# Designing a minibinder against an ArsR family transcriptional regulator

The surface the binder covers on this ArsR family transcriptional regulator consists mainly of a long helix late in the target's chain, together with nearby stretches from its N-terminal region. The binder is a helical miniprotein of 67 residues.

Target sequence: MNKEDVSGLAGLFSGSIAKILDFLLIHKGFDYSKTEIAENSGVGYKTLFDNWDKLKRYGLVKETRTIGRATLYTINQNSPIVKALKKSQHEIMFYDAEIVAQEQVEKGIVLEIKREEVQV

Starting binder sequence: MKEETIKEYIKEHGPKTKAGKLMQKLIKALRGKVSEKDLDRMEKIFKKADPKGYKLAEKNLKRKEKQ

This is the structural model for those sequences.
């Protein structure tokens, strides 16, 4: 995973909960086992396990179904806390994208100036 | 047409730039509830970051509509 391209909640907040929430928010509408959540969030399974009670305490996740012995979970889209987190994730990602776009404009201006200097 | 132009741009150019990669993730996060305001913000960002690529996407989409 390219750490320098991190945005969303994990771009602002240090820690594994932000990574877990980013994955679940981006993939709303799908459910996953805890193992899948850990793998796709880029956190260790022990770290996910240690933080799971907090996610449950604030009603951020919900159980959807059981397939064999695996329980599947998804983000709790009805939670006002989740709705606020989703809005924050979107705004952070927009903000980061604007910064990157501005950096590319500035790089383009510099390259054009260097070309003018060479040809004159 | 704005949403379709953004999709066409990302299809051809999204993975190649840092701004495109971030916007690709944002589009996934916005799935199912993309407002006109969000589309306007995305269009401004893409036009700023890669104006030539965005215009090409507009041109390519018009060609497909004529077929």
């Amino acid at each position: 995973m390219n750490k320098e391209d991190v945005s969303g909640l994990a771009g602002l907040f240090s820690g594994s909960i932000a990574k877990i929430l980013d994955f679940l928010l981006i993939h709303k509408g799908f459910d996953y086992s805890k193992t899948e959540i850990a793998e796709n969030s880029g956190v260790g399974y022990k770290t996910l396990f240690d933080n799971w009670d907090k996610l449950k305490r604030y009603g951020l996740v919900k159980e959807t179904r059981t397939i064999g012995r695996a329980t599947l979970y998804t983000i709790n889209q009805n939670s006002p806390i989740v709705k606020a987190l989703k809005k924050s994730q979107h705004e952070i990602m927009f903000y980061d994208a604007e910064i990157v776009a501005q950096e590319q404009v500035e790089k383009g201006i510099v390259l054009e100036i260097k070309r003018e200097e060479v040809q004159v | 047409m704005k949403e379709e132009t953004i999709k066409e741009y990302i299809k051809e150019h999204g993975p190649k730039t840092k701004a495109g990669k971030l916007m690709q993730k944002l589009i996934k996060a916005l799935r199912g509830k993309v407002s006109e305001k969000d589309l306007d913000r995305m269009e401004k960002i893409f036009k700023k970051a890669d104006p030539k690529g965005y215009k090409l996407a507009e041109k390519n989409l018009k060609r497909k509509e004529k077929q």

Every structure and binding effect described here is computed, not measured. Each candidate makes one or more substitutions in the incumbent, the best binder so far, and is compared with it.

## 1. A29V/R31E/R41A

If we introduced A29V/R31E/R41A, should we expect the binder to improve?

Result: No, expect a decline. The starting design remains the incumbent.

In the incumbent, the backbone of binder Ala29 hydrogen-bonds to target Lys28 and His90, and that of binder Arg31 to target Lys28. Binder Arg41, on helix 3, forms a salt bridge with target Glu91 and lies against Phe94. Alanine cannot keep that bridge, but the candidate has no reliably modelled position on the target, so its new contacts are unknown and no single substitution can be blamed.

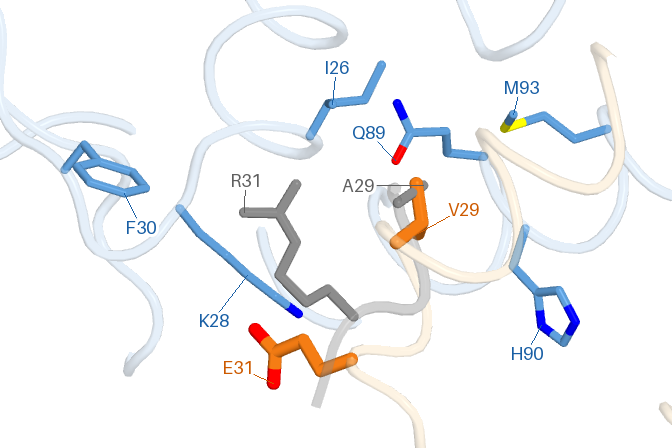
A29V and R31E near target Ile26, Lys28 and His90, with old side chains in gray, new ones in orange and target residues in blue. Each close-up shows one of several predicted models, with close polar atoms joined by dashes; the text goes by what most predictions agree on, which may be fewer bonds.

## 2. K33E

Is the K33E variant predicted to bind the target more tightly than the incumbent?

Result: Yes, it is predicted to bind far more tightly. K33E is carried forward.

Binder Lys33, in the loop after helix 2, has no lasting contact with the target. Glutamate there rests against target Lys86 and forms a salt bridge with it, while binder Arg31 gains a hydrogen bond to the backbone of target Lys28. The charge reversal probably helps by offering an acid to a basic patch of the target.

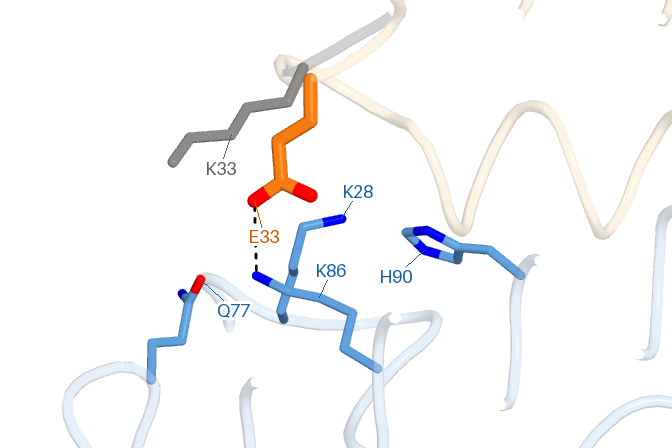
K33E with target Lys28, Gln77, Lys86 and His90.

## 3. K25A

Could K25A cost the binder some of its predicted grip on the target?

Result: Yes, the modelled grip loosens. The incumbent keeps Lys25.

This helix 2 lysine only grazes target Asp5, Ile26 and Met93, and alanine still brushes the last two. Losing a positive charge near Asp5 may matter, but such faint contacts explain little. Binder Arg31 also ceases to sit close to the like charge of target Lys28, which should help if anything.

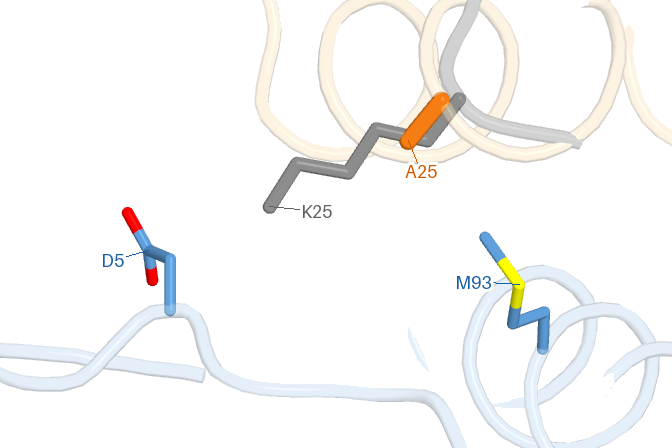
K25A with target Asp5 and Met93.

## 4. A19L/K21R/L30M

If we make A19L/K21R/L30M, do we lose predicted affinity?

Result: No, we gain a great deal of it in the prediction. All three substitutions are carried forward.

All lie on binder helix 2. Ala19 hardly reaches target Val100 and Gln104, whereas leucine settles against the nonpolar Ala97, Val100 and Ala101. Binder Lys21 only skims target Asp5, while arginine forms a salt bridge with it. Binder Met30 covers target His90 and Phe94, as leucine did.

Elsewhere, binder Leu22 gains contact with target Met93, binder Lys25 with target Met1, and binder Ala29 with target Ile26. Fuller hydrophobic coverage and the new charge pair are both plausible causes, but their contributions cannot be separated.

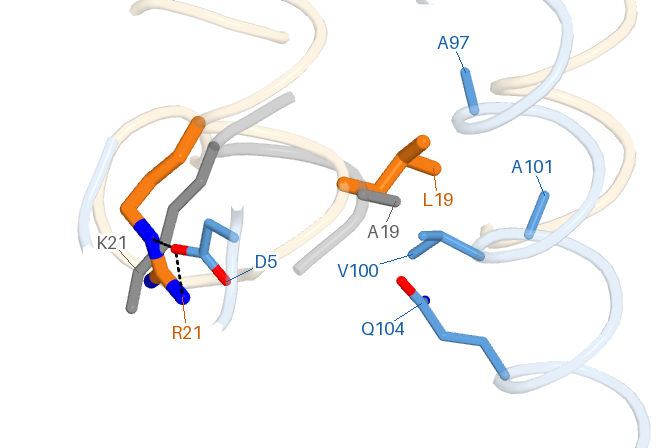
A19L and K21R with target Asp5, Ala97, Val100, Ala101 and Gln104.

## 5. E8M

If we introduced E8M, should we expect the binder to improve?

Result: No, expect no meaningful change. The incumbent stands.

Position 8 is on binder helix 1, and neither glutamate nor methionine makes sustained contact with the target. The added hydrophobic surface apparently has nothing on the target to cover.

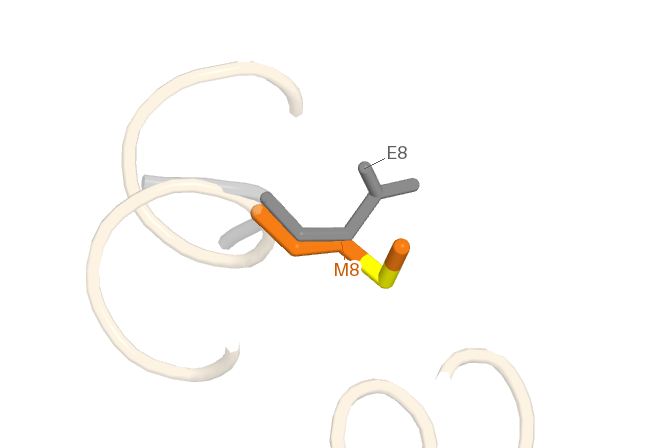
E8M, with no target residue near enough to draw.

## 6. K28R

Is the K28R variant predicted to bind the target more tightly than the incumbent?

Result: No, predicted binding is essentially unchanged, and the substitution is not kept.

The binder's Lys28, on helix 2, leans against target Ile26. Arginine keeps that contact and extends to target His27, while binder Lys25 loses touch with target Met1. Either long, basic side chain seems to serve here, and an added contact need not bring a net gain.

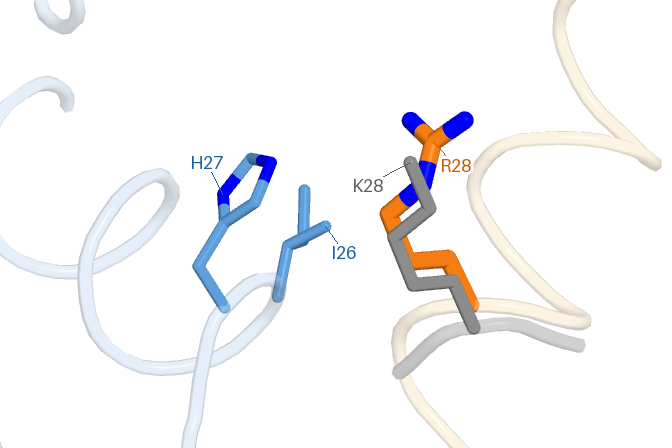
Binder substitution K28R with target Ile26 and His27.

## 7. L19V/R21A/A49Y

Could L19V/R21A/A49Y cost the binder some of its predicted grip?

Result: Yes, the modelled grip loosens greatly. The incumbent stands.

The shorter valine at binder position 19 keeps target Ala101 but gives up Ala97 and Val100. Alanine at 21 loses the salt bridge to target Asp5. Tyrosine at 49, on helix 3, meets target Ala101 as alanine did, so its bulk brings no new partner.

Binder Lys25 also parts from target Met1, binder Ile45 from target Glu98, and binder Arg31 from the backbone of target Ile26. The decline fits a need for reach at 19 and 21, though crowding by the tyrosine could contribute.

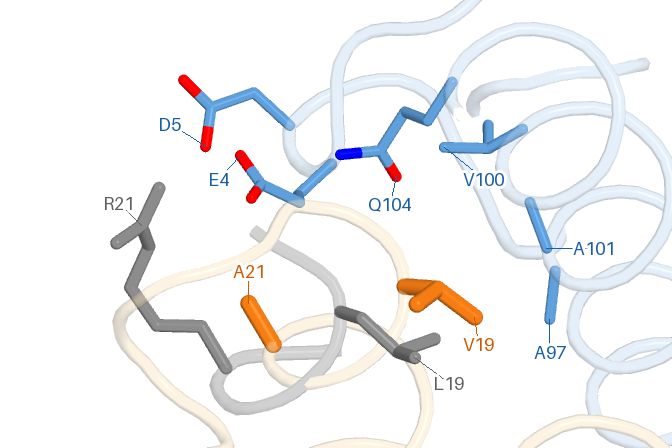
L19V and R21A with target Asp5, Ala97, Val100 and Ala101.

## 8. E33D

If we make E33D, do we lose predicted affinity?

Result: No, predicted affinity is kept. With no clear gain, Glu33 stays.

The shorter aspartate no longer lies along target Lys86, but it preserves the salt bridge. This suggests that negative charge matters more than side-chain length at this binder loop position.

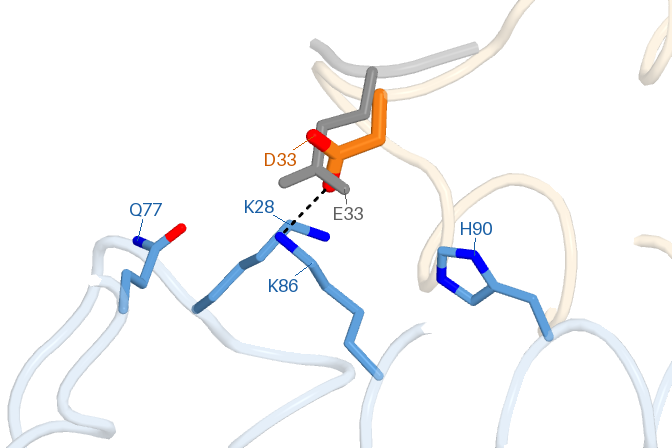
E33D with target Lys28, Gln77, Lys86 and His90.

## 9. R21N/L22M/R41F

If we introduced R21N/L22M/R41F, should we expect the binder to improve?

Result: No, expect a steep decline. The incumbent stands.

Neutral asparagine at binder position 21 loses target Asp5. Binder Leu22 sits against target Met93, Asp96 and Ala97, whereas methionine touches Asp96 and Val100. Phenylalanine at 41 still meets target Phe94 and adds Glu98, but cannot form arginine's salt bridge with Glu91.

Binder Lys48 also loses its bridge to target Glu98 and its packing against Gln102, and binder Leu26 leaves target His90. The lost charge pairs and shifted packing probably share responsibility.

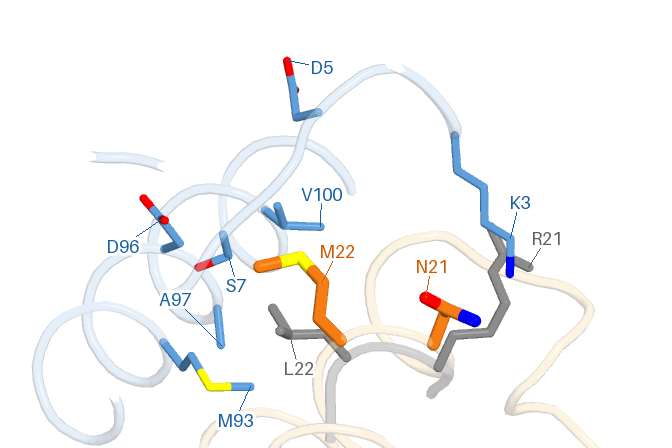
L22M and R21N with target Asp5, Met93, Asp96, Ala97 and Val100.

## 10. R21K/M30L/E33K

Is the R21K/M30L/E33K variant predicted to bind the target more tightly than the incumbent?

Result: No; predicted binding is much weaker. The incumbent stands.

All three binder positions revert to their starting residues. Lys21 retains a positive charge yet fails to hold target Asp5, Lys33 loses the bridge to target Lys86, and Leu30 touches target His90 and Phe94 as methionine does. Binder Lys25 shifts from target Met1 to Ile26 and Met93, while binder Leu22 and Leu26 lose target Met93 and His90, respectively.

Given candidate 2, the charge reversal at 33 is a likely contributor. The contacts at 21 also suggest that arginine's longer reach and broad charged group suit Asp5 better.

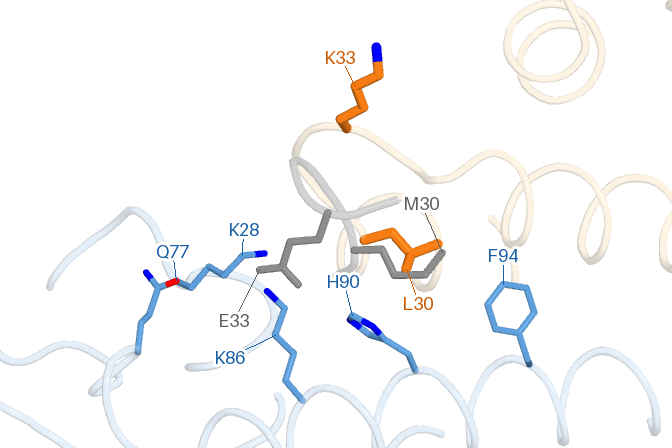
M30L and E33K with target Lys28, Lys86, His90 and Phe94.

## 11. K25R/L26Y/E33S

Could K25R/L26Y/E33S cost the binder some of its predicted grip?

Result: Yes, the modelled grip becomes far looser. The incumbent stands.

Arginine at binder position 25 trades target Met1 for a salt bridge with Asp22, a hydrogen bond to the Ser7 backbone, and contact with Ile26 and Met93. Tyrosine at 26 meets target His90, Met93 and Phe94, as leucine does. Serine at 33 loses target Lys86.

Binder Met23 gains target Ala97, but binder Leu22 loses target Met93, binder Met30 loses target Phe94, and the binder's Ala29 backbone no longer bonds to target His90. The missing acid, and perhaps disturbance from the bulky tyrosine, seem to outweigh the new contacts.

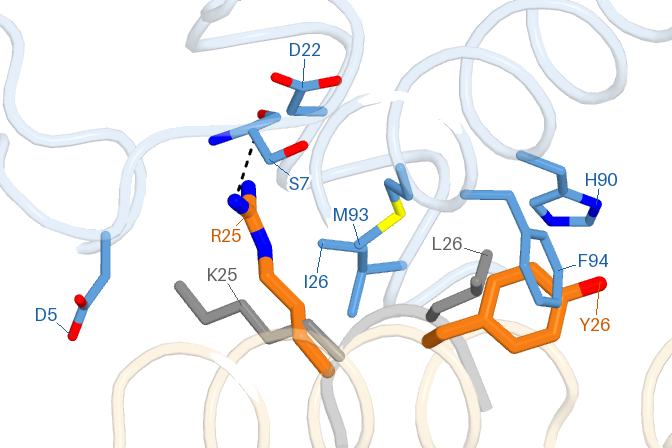
L26Y and K25R with target Ser7, Asp22, Ile26, His90, Met93 and Phe94.

## 12. A29R/R31S/D38S

If we make A29R/R31S/D38S, do we lose predicted affinity?

Result: Yes, predicted affinity falls. The incumbent stands.

Arginine at binder position 29 adds hydrogen bonds to target Gln89 and the Lys86 backbone, and touches His90 without alanine's backbone bond to it. Binder Arg31 bonds to the backbone of target Ile26 and Lys28, despite the latter's like charge, whereas serine merely grazes Lys28. On helix 3, binder Ser38 touches target Phe94 as aspartate did.

Binder Glu33 gains contact with target Lys28, but binder Met30 loses target His90 and Phe94, and binder Leu26 loses His90. The new polar bonds apparently cannot compensate for the lost loop anchoring and aromatic contacts.

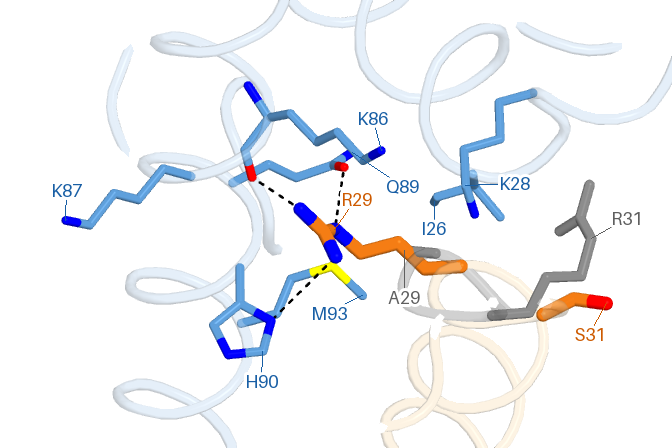
A29R and R31S with target Ile26, Lys28, Lys86, Gln89 and His90.

## 13. G20V/V34I/F46L

If we introduced G20V/V34I/F46L, should we expect the binder to improve?

Result: Yes, improvement is expected. All three substitutions are carried forward.

These binder positions, in helix 2, the following loop and helix 3, have no persistent target contact before or after. Binder Leu26 even loses target His90, so the contacts do not explain the gain. Better packing within the binder, or a steadier helix once flexible glycine is replaced, is possible but unproven.

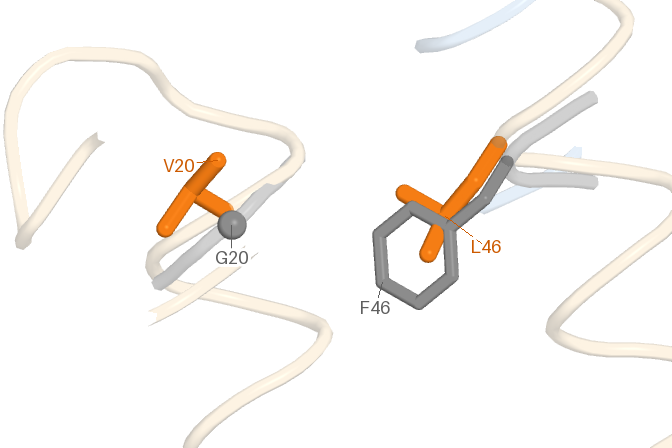
G20V and F46L, with no target residue near enough to draw.

## 14. L22P/R41A/K52L

Is the L22P/R41A/K52L variant predicted to bind the target more tightly than the incumbent?

Result: No; predicted binding is far weaker. The incumbent stands.

The candidate cannot be placed on the target with confidence, so any explanation rests on the old contacts. Binder Leu22 covers target Met93, Asp96 and Ala97, and proline, lacking a backbone NH, may distort helix 2 there. R41A removes the partner of target Glu91, as in candidate 1. Binder Lys52, on helix 4, has no regular target contact to lose.

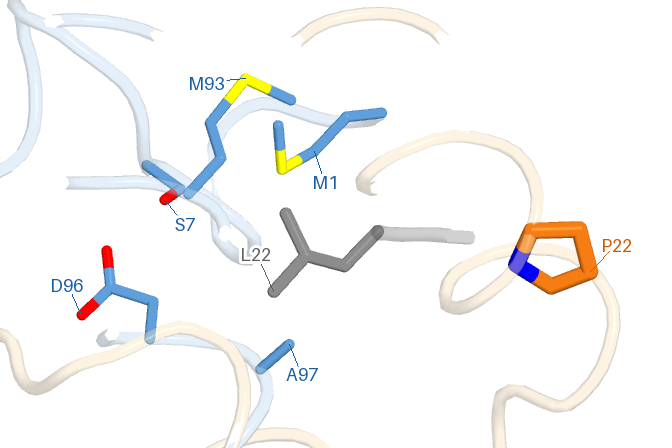
L22P, overlaid on the incumbent's pose, with target Met93, Asp96 and Ala97.

## 15. K16E

Could K16E cost the binder some of its predicted grip?

Result: No, the modelled grip stays about as before. The substitution is not kept.

Neither residue at this binder loop position engages the target, although binder Lys25 gains contact with target Met93. The same charge reversal is predicted to help greatly at 33, probably because there it finds a partner.

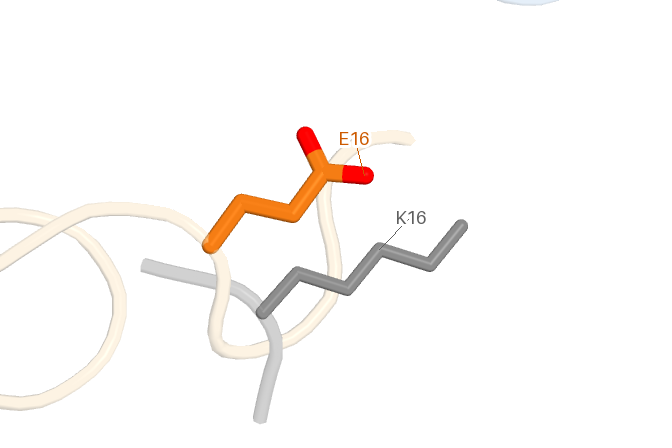
K16E, with no target residue near enough to draw.

## 16. K18Y/L26V/A49N

If we make K18Y/L26V/A49N, do we lose predicted affinity?

Result: Yes, predicted affinity falls sharply. The incumbent stands.

In the incumbent, binder Lys18 lies against target Val100, binder Leu26 against target Met93 and Phe94, and binder Ala49 against target Ala101. No dependable bound arrangement emerges for the candidate. Valine may be too short at 26, asparagine too polar at 49 or tyrosine too bulky at 18, but none is tested alone.

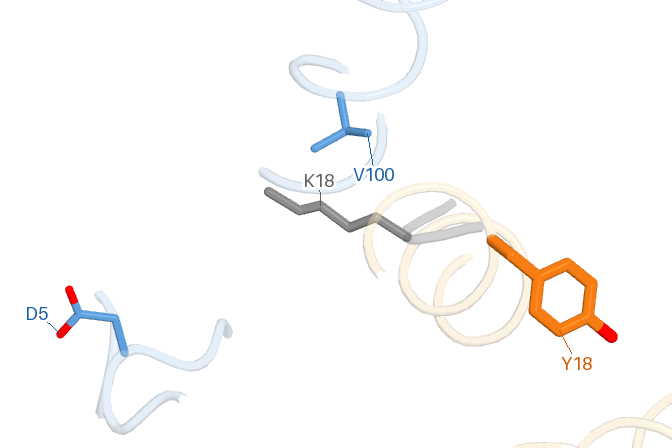
K18Y with target Asp5 and Val100.

## The final design

Candidate 13 is the best overall, carrying A19L/G20V/K21R/L30M/K33E/V34I/F46L. It is predicted to bind far better than the starting design, and its interface is modelled with confidence.

Final binder sequence: MKEETIKEYIKEHGPKTKLVRLMQKLIKAMRGEISEKDLDRMEKILKKADPKGYKLAEKNLKRKEKQ

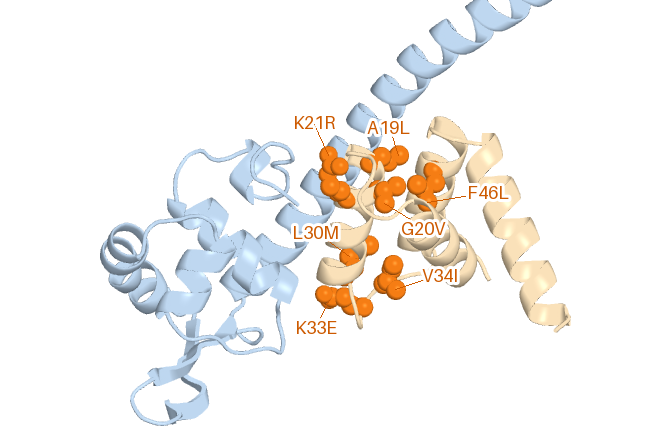
The final complex, with the target in pale blue, the binder in pale orange and side chains that differ from the start as orange spheres.

## What this target wants from a binder

The predictions favor nonpolar side chains along the target helix from His90 to Ala101. Binder Leu19, Leu22, Leu26 and Met30 supply these from helix 2, with Met42, Ile45 and the small Ala49 on helix 3.

Around this core they favor matched charges. The clearest case is an acid at binder position 33, either glutamate or aspartate, facing target Lys86; in the final design Glu33 also pairs with target Lys28. Binder Arg21, Arg41 and Lys48 pair with target Asp5, Glu91 and Glu98, respectively, though none is tested alone. Binder Ala29 and Arg31 anchor the region around target Lys28 through hydrogen bonds, and lysine is preferred to alanine at binder position 25.

The predictions argue against removing those charges, shortening the core leucines, putting proline in helix 2, or adding bulk that costs neighboring contacts, although most of this evidence comes from combined substitutions. Away from the interface, the single changes at binder positions 8 and 16 make little predicted difference, while the combined changes at 20, 34 and 46 are favored.